Biochemist: The target is a YicC-like N-terminal domain-containing protein, and the starting binder is a nanobody. Each chain is numbered sequentially from its first residue.
Target sequence: MAQSTRDQSGTLEVEGETYVWELRRQPRPVAGGGWEGVAVSLRHQDFKREAIVQFPPPLRPNGRPDVEKQKVDLDAVRNAVTAAIEAGWDPASRGKAVVFDVDAEGR
Starting binder sequence: QVQLVESGGGLVQAGGSLRLSCAASGSDISNRAMGWYRQAPGKQRELVAAIYAGGSTQYADSVKGRFTLSRDNAKNTVYLQMNSLKPEDTAVYYCNVGNGYGYWGQGTQVTVSS

The predicted pose of the binder on its target:
Amino acid sequence: MAQSTRDQSGTLEVEGETYVWELRRQPRPVAGGGWEGVAVSLRHQDFKREAIVQFPPPLRPNGRPDVEKQKVDLDAVRNAVTAAIEAGWDPASRGKAVVFDVDAEGR
Amino acid sequence: QVQLVESGGGLVQAGGSLRLSCAASGSDISNRAMGWYRQAPGKQRELVAAIYAGGSTQYADSVKGRFTLSRDNAKNTVYLQMNSLKPEDTAVYYCNVGNGYGYWGQGTQVTVSS
């Protein structure tokens, strides 16, 4: 069974480390047409540097944006922790949140 | 701001190959979604191929097995290798940063004659 939740935040473990996640954005329309997908912030429990991971907009079978509130796919968020680290996010560093675009599975 | 410069388009016979390049400047794009979209006259712009921060790729069903997207982070560039081209691949091809939203290149024409 897929690991999806209506929670707005929580914790999860990746390779023995604990990360805090927080829903930052449900899908929404953007200027110029089109839609943004879910955005989730990530940080290691012991540090403050955030990664913001942005998912593709969810689509209905007819190709239109799915405007319903989305559950958070925890498996995708776990993948997104790994993807952000591999793309250069250093959880122990200082600075502004770093933005990463991932696929629907968080990669 | 990000500027995108496409190159590599042109006229080619069916069965031929082309390689499109998209060089980005103004910002590091290694953590952004990069993609190629195409638009034929009278049709909607459609996704052809995309690469994401974790290195995963996605392809339109119509191009799977024929087109290959790659990224060279050191050159801040993505490439689309287009093999076994068909007349229905004829379109203006656009490079994009931002999952179909955000910054777009000017487009490069690909024409496949039969």
The structures and the binding outcomes here are all computed, with the outcomes judged from how well the predicted interfaces score, and nothing has been measured. With the starting design as the reference, how does the variant with Tyr52 to Phe and Ser56 to Thr in CDR2, plus Gly98 to Asp in CDR3, compare in its affinity for the target?

Structural biologist: It is predicted to fall far short of the reference, which stays as it is. In the reference, binder Tyr52 lies against the target's Val102 and Asp103. Binder Ser56 hydrogen-bonds to Asp103 and to the backbone of Arg107, while Gly98 only grazes Asp101. The variant's predicted placement on the target is too uncertain for its new contacts to be read. One possible contributor is the negative charge of Asp98 near the target's own Asp101, but the three edits came together and none can be singled out.

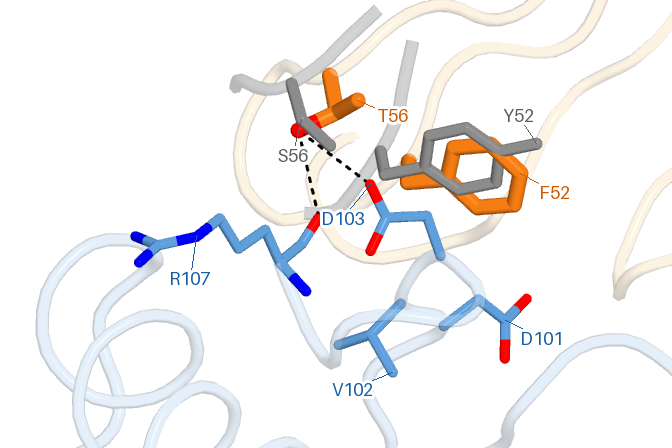
Close-up of Tyr52 to Phe and Ser56 to Thr, with the old side chains in gray, the new ones in orange, and target residues Asp101, Val102, Asp103 and Arg107 in blue. Here and below, any dashes link polar atoms that lie close in one sampled model; the description keeps to bonds found in a majority of the models.

Biochemist: What verdict would you give Ala53 to Gly, in CDR2, for binding the target?

Structural biologist: Unfavourable; binding is predicted to go down, so the reference is unchanged. Ala53 rests its small side chain on the target's Phe100 and shares a backbone-to-backbone hydrogen bond with Asp101, both on a strand. The variant has no reliable predicted placement, so what replaces those contacts is unknown. A plausible inference is that glycine gives up the nonpolar methyl group that met Phe100.

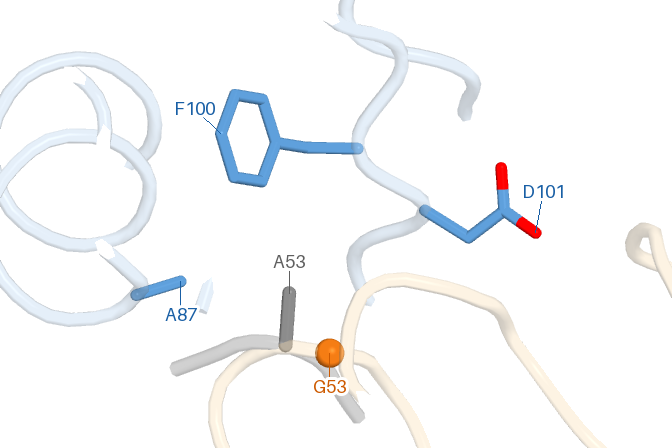
Close-up of Ala53 to Gly, with target residues Ala87, Phe100 and Asp101 drawn.

Biochemist: Judge the Ser56 to Asp variant, also in CDR2: does binding to the target drop?

Structural biologist: Yes, it is predicted to drop, and by a large margin; the reference stands. Ser56 is a busy residue. Its side chain hydrogen-bonds to the target's Asp103 and to the backbone of Arg107, and it also lies against Arg107. The model cannot place the variant with confidence, so its contacts are not readable. The likely problem is charge: aspartate would put a second negative group beside Asp103, where serine offers a neutral hydroxyl.

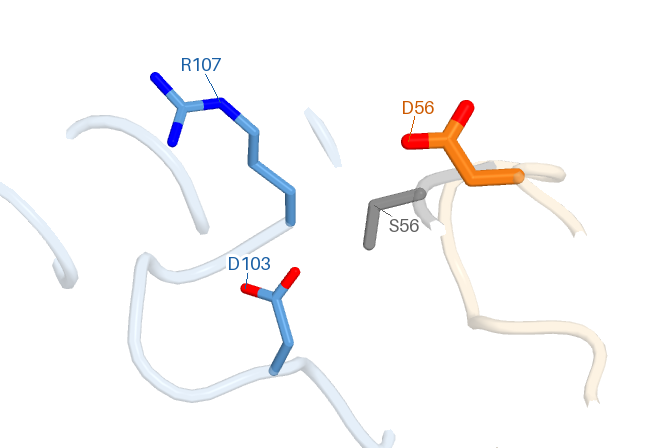
Close-up of Ser56 to Asp, with target residues Asp103 and Arg107 drawn.

Biochemist: Does Gly55 to Asp, between those two CDR2 positions, raise, lower, or preserve binding to the target?

Structural biologist: It is predicted to lower it, and the edit is not kept. Gly55 has only a glancing contact with the target's Arg107. An acidic side chain might be expected to seek out that arginine, yet Asp55 makes no lasting contact with the target at all. Elsewhere, binder Tyr101 loses its packing on the target's Val30. Those small changes explain the drop only in part.

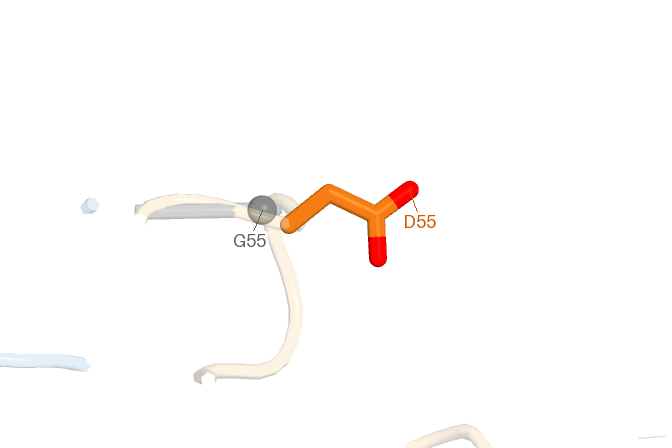
Close-up of Gly55 to Asp, where no target residue is close enough to be drawn.

Biochemist: How does the Tyr101 to Thr variant, in CDR3, compare with the reference in affinity?

Structural biologist: It is predicted to outperform the reference, and it becomes the new one. Tyr101 spreads over the target's Val30, Gly34, Trp35 and Pro57. Thr101 keeps only Val30 and Trp35, so the count of neighbours argues against the result. Perhaps the smaller side chain relieves crowding there, but the contacts themselves do not show why binding should improve.

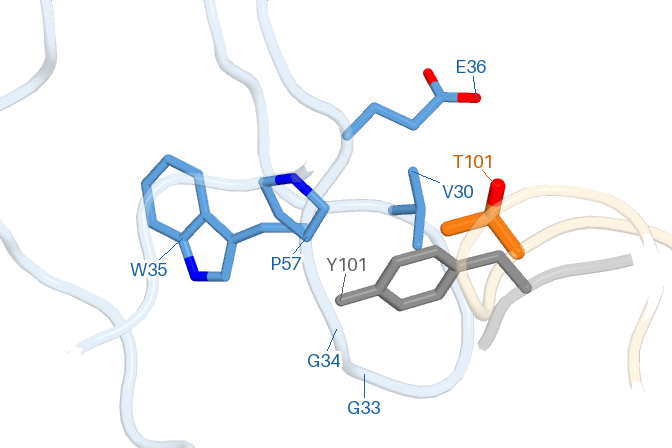
Close-up of Tyr101 to Thr, with target residues Val30, Gly33, Gly34, Trp35, Glu36 and Pro57 drawn.

Biochemist: With Thr101 in place, what verdict would you give Asn31 to Gly, in CDR1?

Structural biologist: Favourable; binding is predicted to go up, and Gly31 is carried forward with Thr101. Asn31 packs against the target's Phe100 and makes a backbone-to-backbone hydrogen bond with Asp101. Gly31 drops the first contact and keeps the second. Nearby, binder Arg32 now reaches the target's Val99, while binder Asn99 lets go of Pro56. A reasonable inference is that asparagine's polar side chain was a poor partner for the aromatic ring of Phe100, so little is lost by removing it.

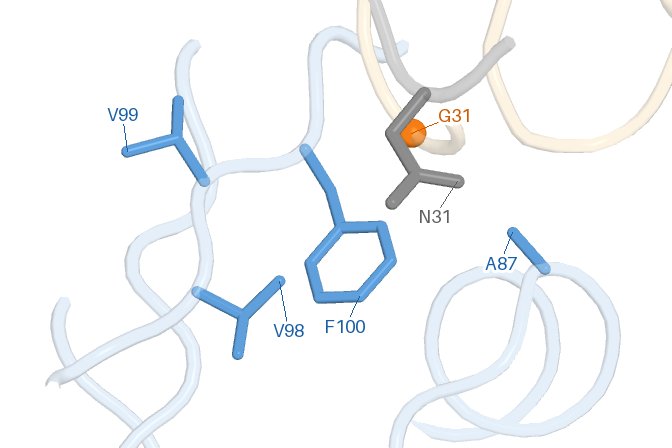
Close-up of Asn31 to Gly, with target residues Ala87, Val98, Val99 and Phe100 drawn.

Biochemist: Judge the variant that adds Ala33 to Ser in CDR1, Gly55 to Tyr in CDR2 and Gly98 to Arg in CDR3: does binding drop?

Structural biologist: Yes, the prediction is a large drop, and none of the three is kept. Ser33 preserves what Ala33 does, a hydrogen bond from its backbone to the target's Asp101 and packing on that residue. Tyr55 merely brushes Glu86 and Arg107. Arg98 finds no stable partner, despite the acidic Asp101 that Gly98 grazes. Binder Arg32 also loses its contact with Val99. Two large side chains that gain almost nothing may be a burden, but the edits cannot be separated.

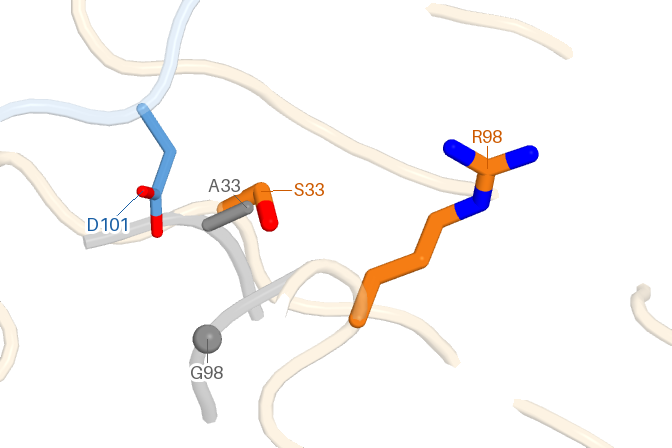
Close-up of Ala33 to Ser and Gly98 to Arg, with target residue Asp101 drawn.

Biochemist: Ala53 comes up again, this time changed to His. Does that raise, lower, or preserve binding?

Structural biologist: It is predicted to lower it sharply, so Ala53 stays. His53 turns to the target's Ala87, giving up Phe100 and the backbone hydrogen bond with Asp101. The disturbance spreads along CDR2: Gly54 loses its backbone-to-backbone hydrogen bond with Arg107, and Ser56 loses its hydrogen bond to that residue's backbone. Binder Ser30 gains one to the backbone of Ala87, which does not make up for the losses. The inference is that histidine is too large for this spot and pushes the loop out of register.

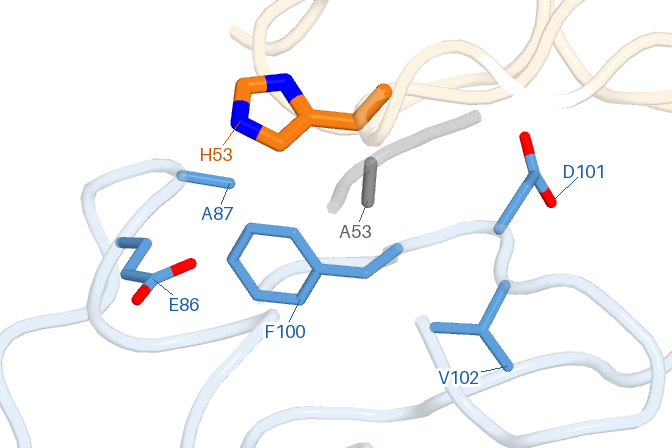
Close-up of Ala53 to His, with target residues Glu86, Ala87, Phe100, Asp101 and Val102 drawn.

Biochemist: How does Gly55 to Val compare with the reference in affinity for the target?

Structural biologist: It is predicted to fall far short, and Gly55 remains. The contacts hardly help here, since Val55 grazes Arg107 just as Gly55 does. The cause may lie within the binder: glycine, having no side chain, allows backbone shapes that valine resists, and this loop may rely on one.

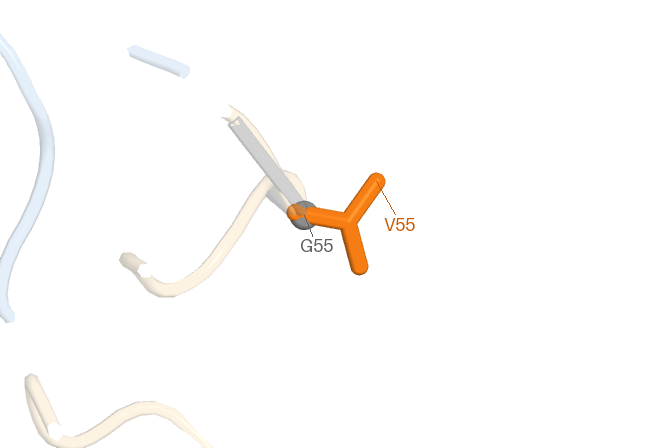
Close-up of Gly55 to Val, where no target residue is close enough to be drawn.

Biochemist: What verdict would you give Ser30 to Phe, in CDR1?

Structural biologist: Favourable; binding is predicted to go up, and Phe30 joins Gly31 and Thr101 in the reference. Ser30 only skims the target's Ala87. Phe30 packs against Ala87, Gly88, Val98 and Phe100. That patch is largely nonpolar, so a greasy aromatic ring probably suits it better than a small hydroxyl.

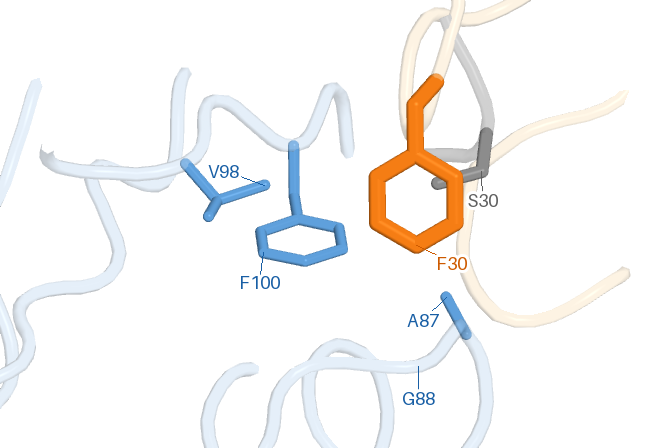
Close-up of Ser30 to Phe, with target residues Ala87, Gly88, Val98 and Phe100 drawn.

Biochemist: Judge Gly98 to Trp, in CDR3: does binding to the target drop?

Structural biologist: Yes, it is predicted to drop, and Gly98 is retained. Even a side chain this large touches only Asp101, and as lightly as glycine does. The likely reading is that the added bulk has a cost with no new contact to pay for it.

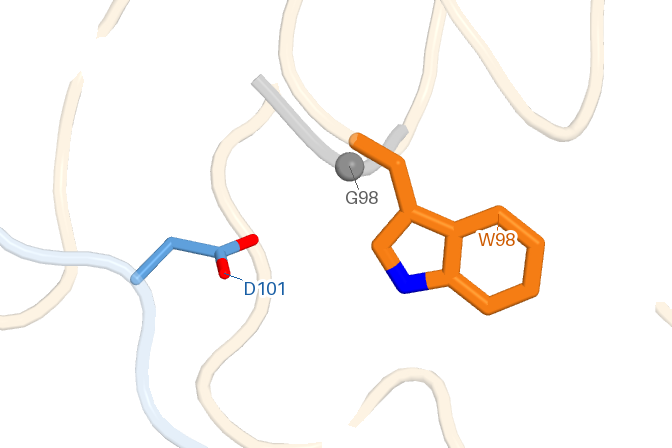
Close-up of Gly98 to Trp, with target residue Asp101 drawn.

Biochemist: And Asn99 to Phe, its CDR3 neighbour: does it raise, lower, or preserve binding?

Structural biologist: It is predicted to preserve it, so the reference keeps Asn99. The contacts change far more than the outcome. Asn99 packs only on the target's Asp101, whereas Phe99 covers Gln54, Phe55, Pro56, Pro57, Asp101 and Val102. An aromatic ring fits the nonpolar members of that group, yet the contacts do not explain why so much added packing brings no predicted gain.

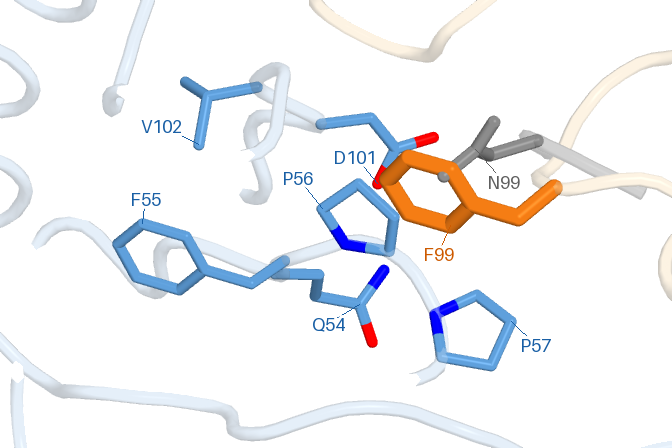
Close-up of Asn99 to Phe, with target residues Gln54, Phe55, Pro56, Pro57, Asp101 and Val102 drawn.

Biochemist: How does the variant combining Phe30 to Arg and Met34 to Arg, both near CDR1, with Asn99 to Phe compare with the reference?

Structural biologist: It is predicted to outperform the reference, so Arg30, Arg34 and Phe99 are all carried forward with Gly31 and Thr101. Arg30 gives up the packing of Phe30 and only skims Ala87. Position 34 has no stable target contact before or after. Phe99 again covers Gln54, Phe55, Pro56, Pro57 and Asp101, and binder Thr101 gains the target's Gly34. Since Phe99 alone left binding flat, it does not account for the gain by itself. The two arginines may help through positive charge near a site containing Glu86, Asp101 and Asp103, but no contact shows this, and their effects are not separated.

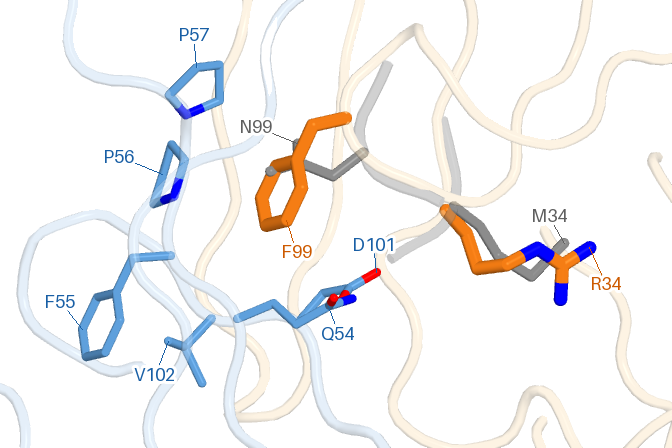
Close-up of Asn99 to Phe and Met34 to Arg, with target residues Gln54, Phe55, Pro56, Pro57, Asp101 and Val102 drawn.

Biochemist: What verdict would you give Gly54 to Ile, in CDR2?

Structural biologist: Unfavourable; binding is predicted to go down, and Gly54 stays. Ile54 does find company, packing on Ala83, Glu86, Ala87 and Arg107, and binder Thr101 picks up Trp35. The price is the backbone-to-backbone hydrogen bond between Gly54 and Arg107, along with the packing of Ser56 on Arg107. It seems that greasy contact with a partly charged surface does not repay the lost hydrogen bond.

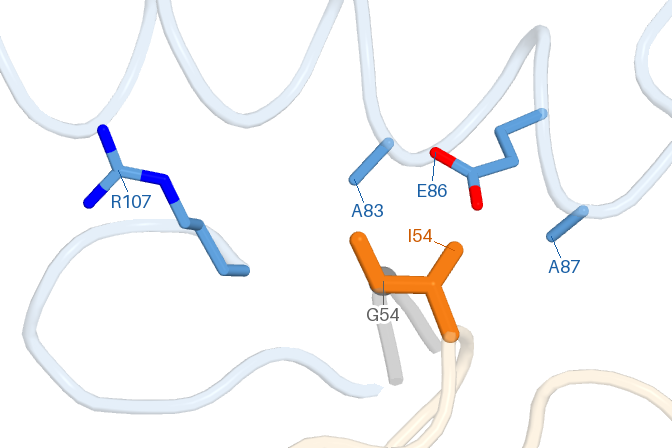
Close-up of Gly54 to Ile, with target residues Ala83, Glu86, Ala87 and Arg107 drawn.

Biochemist: Judge Phe99 to His: does binding to the target drop?

Structural biologist: No, it is predicted to hold steady, and Phe99 is kept. His99 still packs on Gln54, Phe55, Pro56 and Asp101. It loses Pro57 but gains a side-chain hydrogen bond to the backbone of Val102. Histidine is also an aromatic ring, so the new polar contact may roughly offset the lost packing.

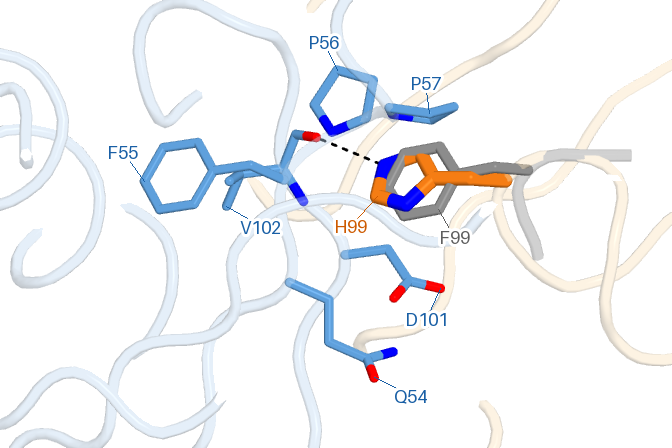
Close-up of Phe99 to His, with target residues Gln54, Phe55, Pro56, Pro57, Asp101 and Val102 drawn.

Biochemist: Does the variant with Gly54 to Thr and Ser56 to Asn in CDR2, plus Phe99 to Trp in CDR3, raise, lower, or preserve binding?

Structural biologist: It is predicted to lower it by a large margin, and the reference is unchanged. Thr54 replaces the backbone-to-backbone hydrogen bond with one from its side chain to the backbone of Arg107, and packs on Ala83. Asn56 keeps its hydrogen bond to Asp103 but loses both contacts with Arg107. Trp99 holds Pro56, Asp101 and Val102 while leaving Gln54, Phe55 and Pro57, and binder Thr101 loses Gly34. Weaker contact with Arg107 and the proline-rich loop probably contributes, though no single edit can be blamed.

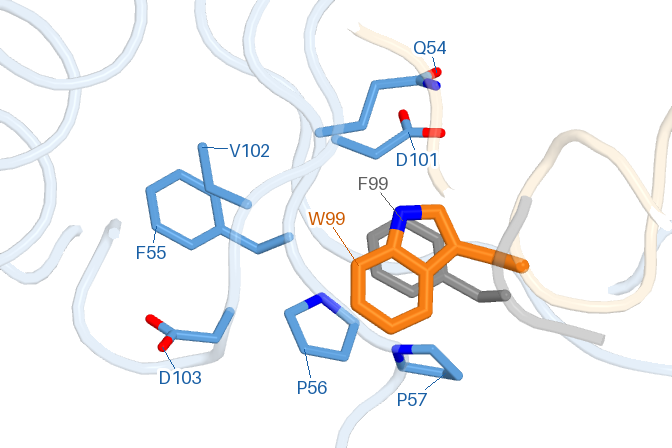
Close-up of Phe99 to Trp, with target residues Gln54, Phe55, Pro56, Pro57, Asp101, Val102 and Asp103 drawn.

Biochemist: Which design stands as the best, then?

Structural biologist: The one carrying Arg30, Gly31, Arg34, Phe99 and Thr101. It is predicted to bind far better than the starting design, and its modelled interface is a confident one.
Best design sequence: QVQLVESGGGLVQAGGSLRLSCAASGSDIRGRARGWYRQAPGKQRELVAAIYAGGSTQYADSVKGRFTLSRDNAKNTVYLQMNSLKPEDTAVYYCNVGFGTGYWGQGTQVTVSS

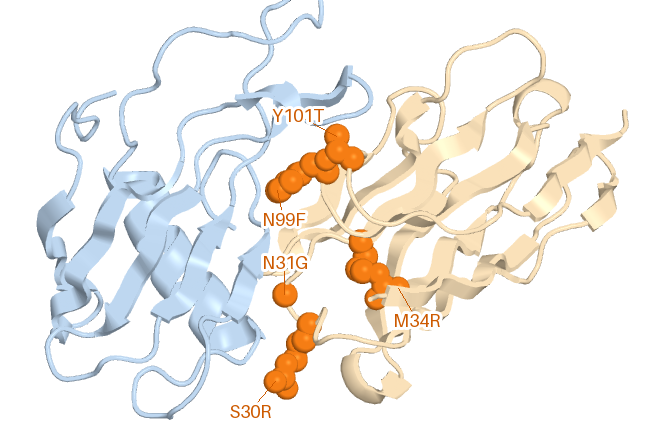
The whole final complex, with the target in pale blue, the binder in pale orange, and the side chains that differ from the start as orange spheres.

Biochemist: What does this target want from a binder?

Structural biologist: The predictions favor a nanobody that follows the strand at Val99 to Asp101 and reaches the loop residues on either side.

In CDR1, Gly31 and Ala33 hold Asp101 through their backbones, and Arg32 adds a salt bridge to it. That arginine was never varied, so its importance is inferred from its contacts. At position 30, phenylalanine improved on serine by itself; arginine was favored only alongside other edits.

In CDR2, position 53 calls for a small side chain: alanine is favored over both glycine and histidine. Glycine is favored at 54, where its backbone bonds to Arg107, and at 55, where aspartate and valine each lowered predicted binding alone. Serine suits 56, linking Asp103 and Arg107, and a negative charge there should be avoided. Tyr52 packs on Val102 and Asp103, but its only replacement came with other edits, so its value remains open.

In CDR3, position 99 accepts an aromatic side chain against Phe55 and Pro56. Phenylalanine and histidine are predicted to be about equal, and tryptophan is doubtful because it was tried only in company. Threonine is favored over tyrosine at 101. Glycine is the safer choice at 98, where tryptophan alone lowered predicted binding.

The broader caution is that more contact did not reliably mean better predicted binding. What the predictions favor is keeping the backbone hydrogen bonds to Asp101 and Arg107, and adding bulk only where it leaves them intact.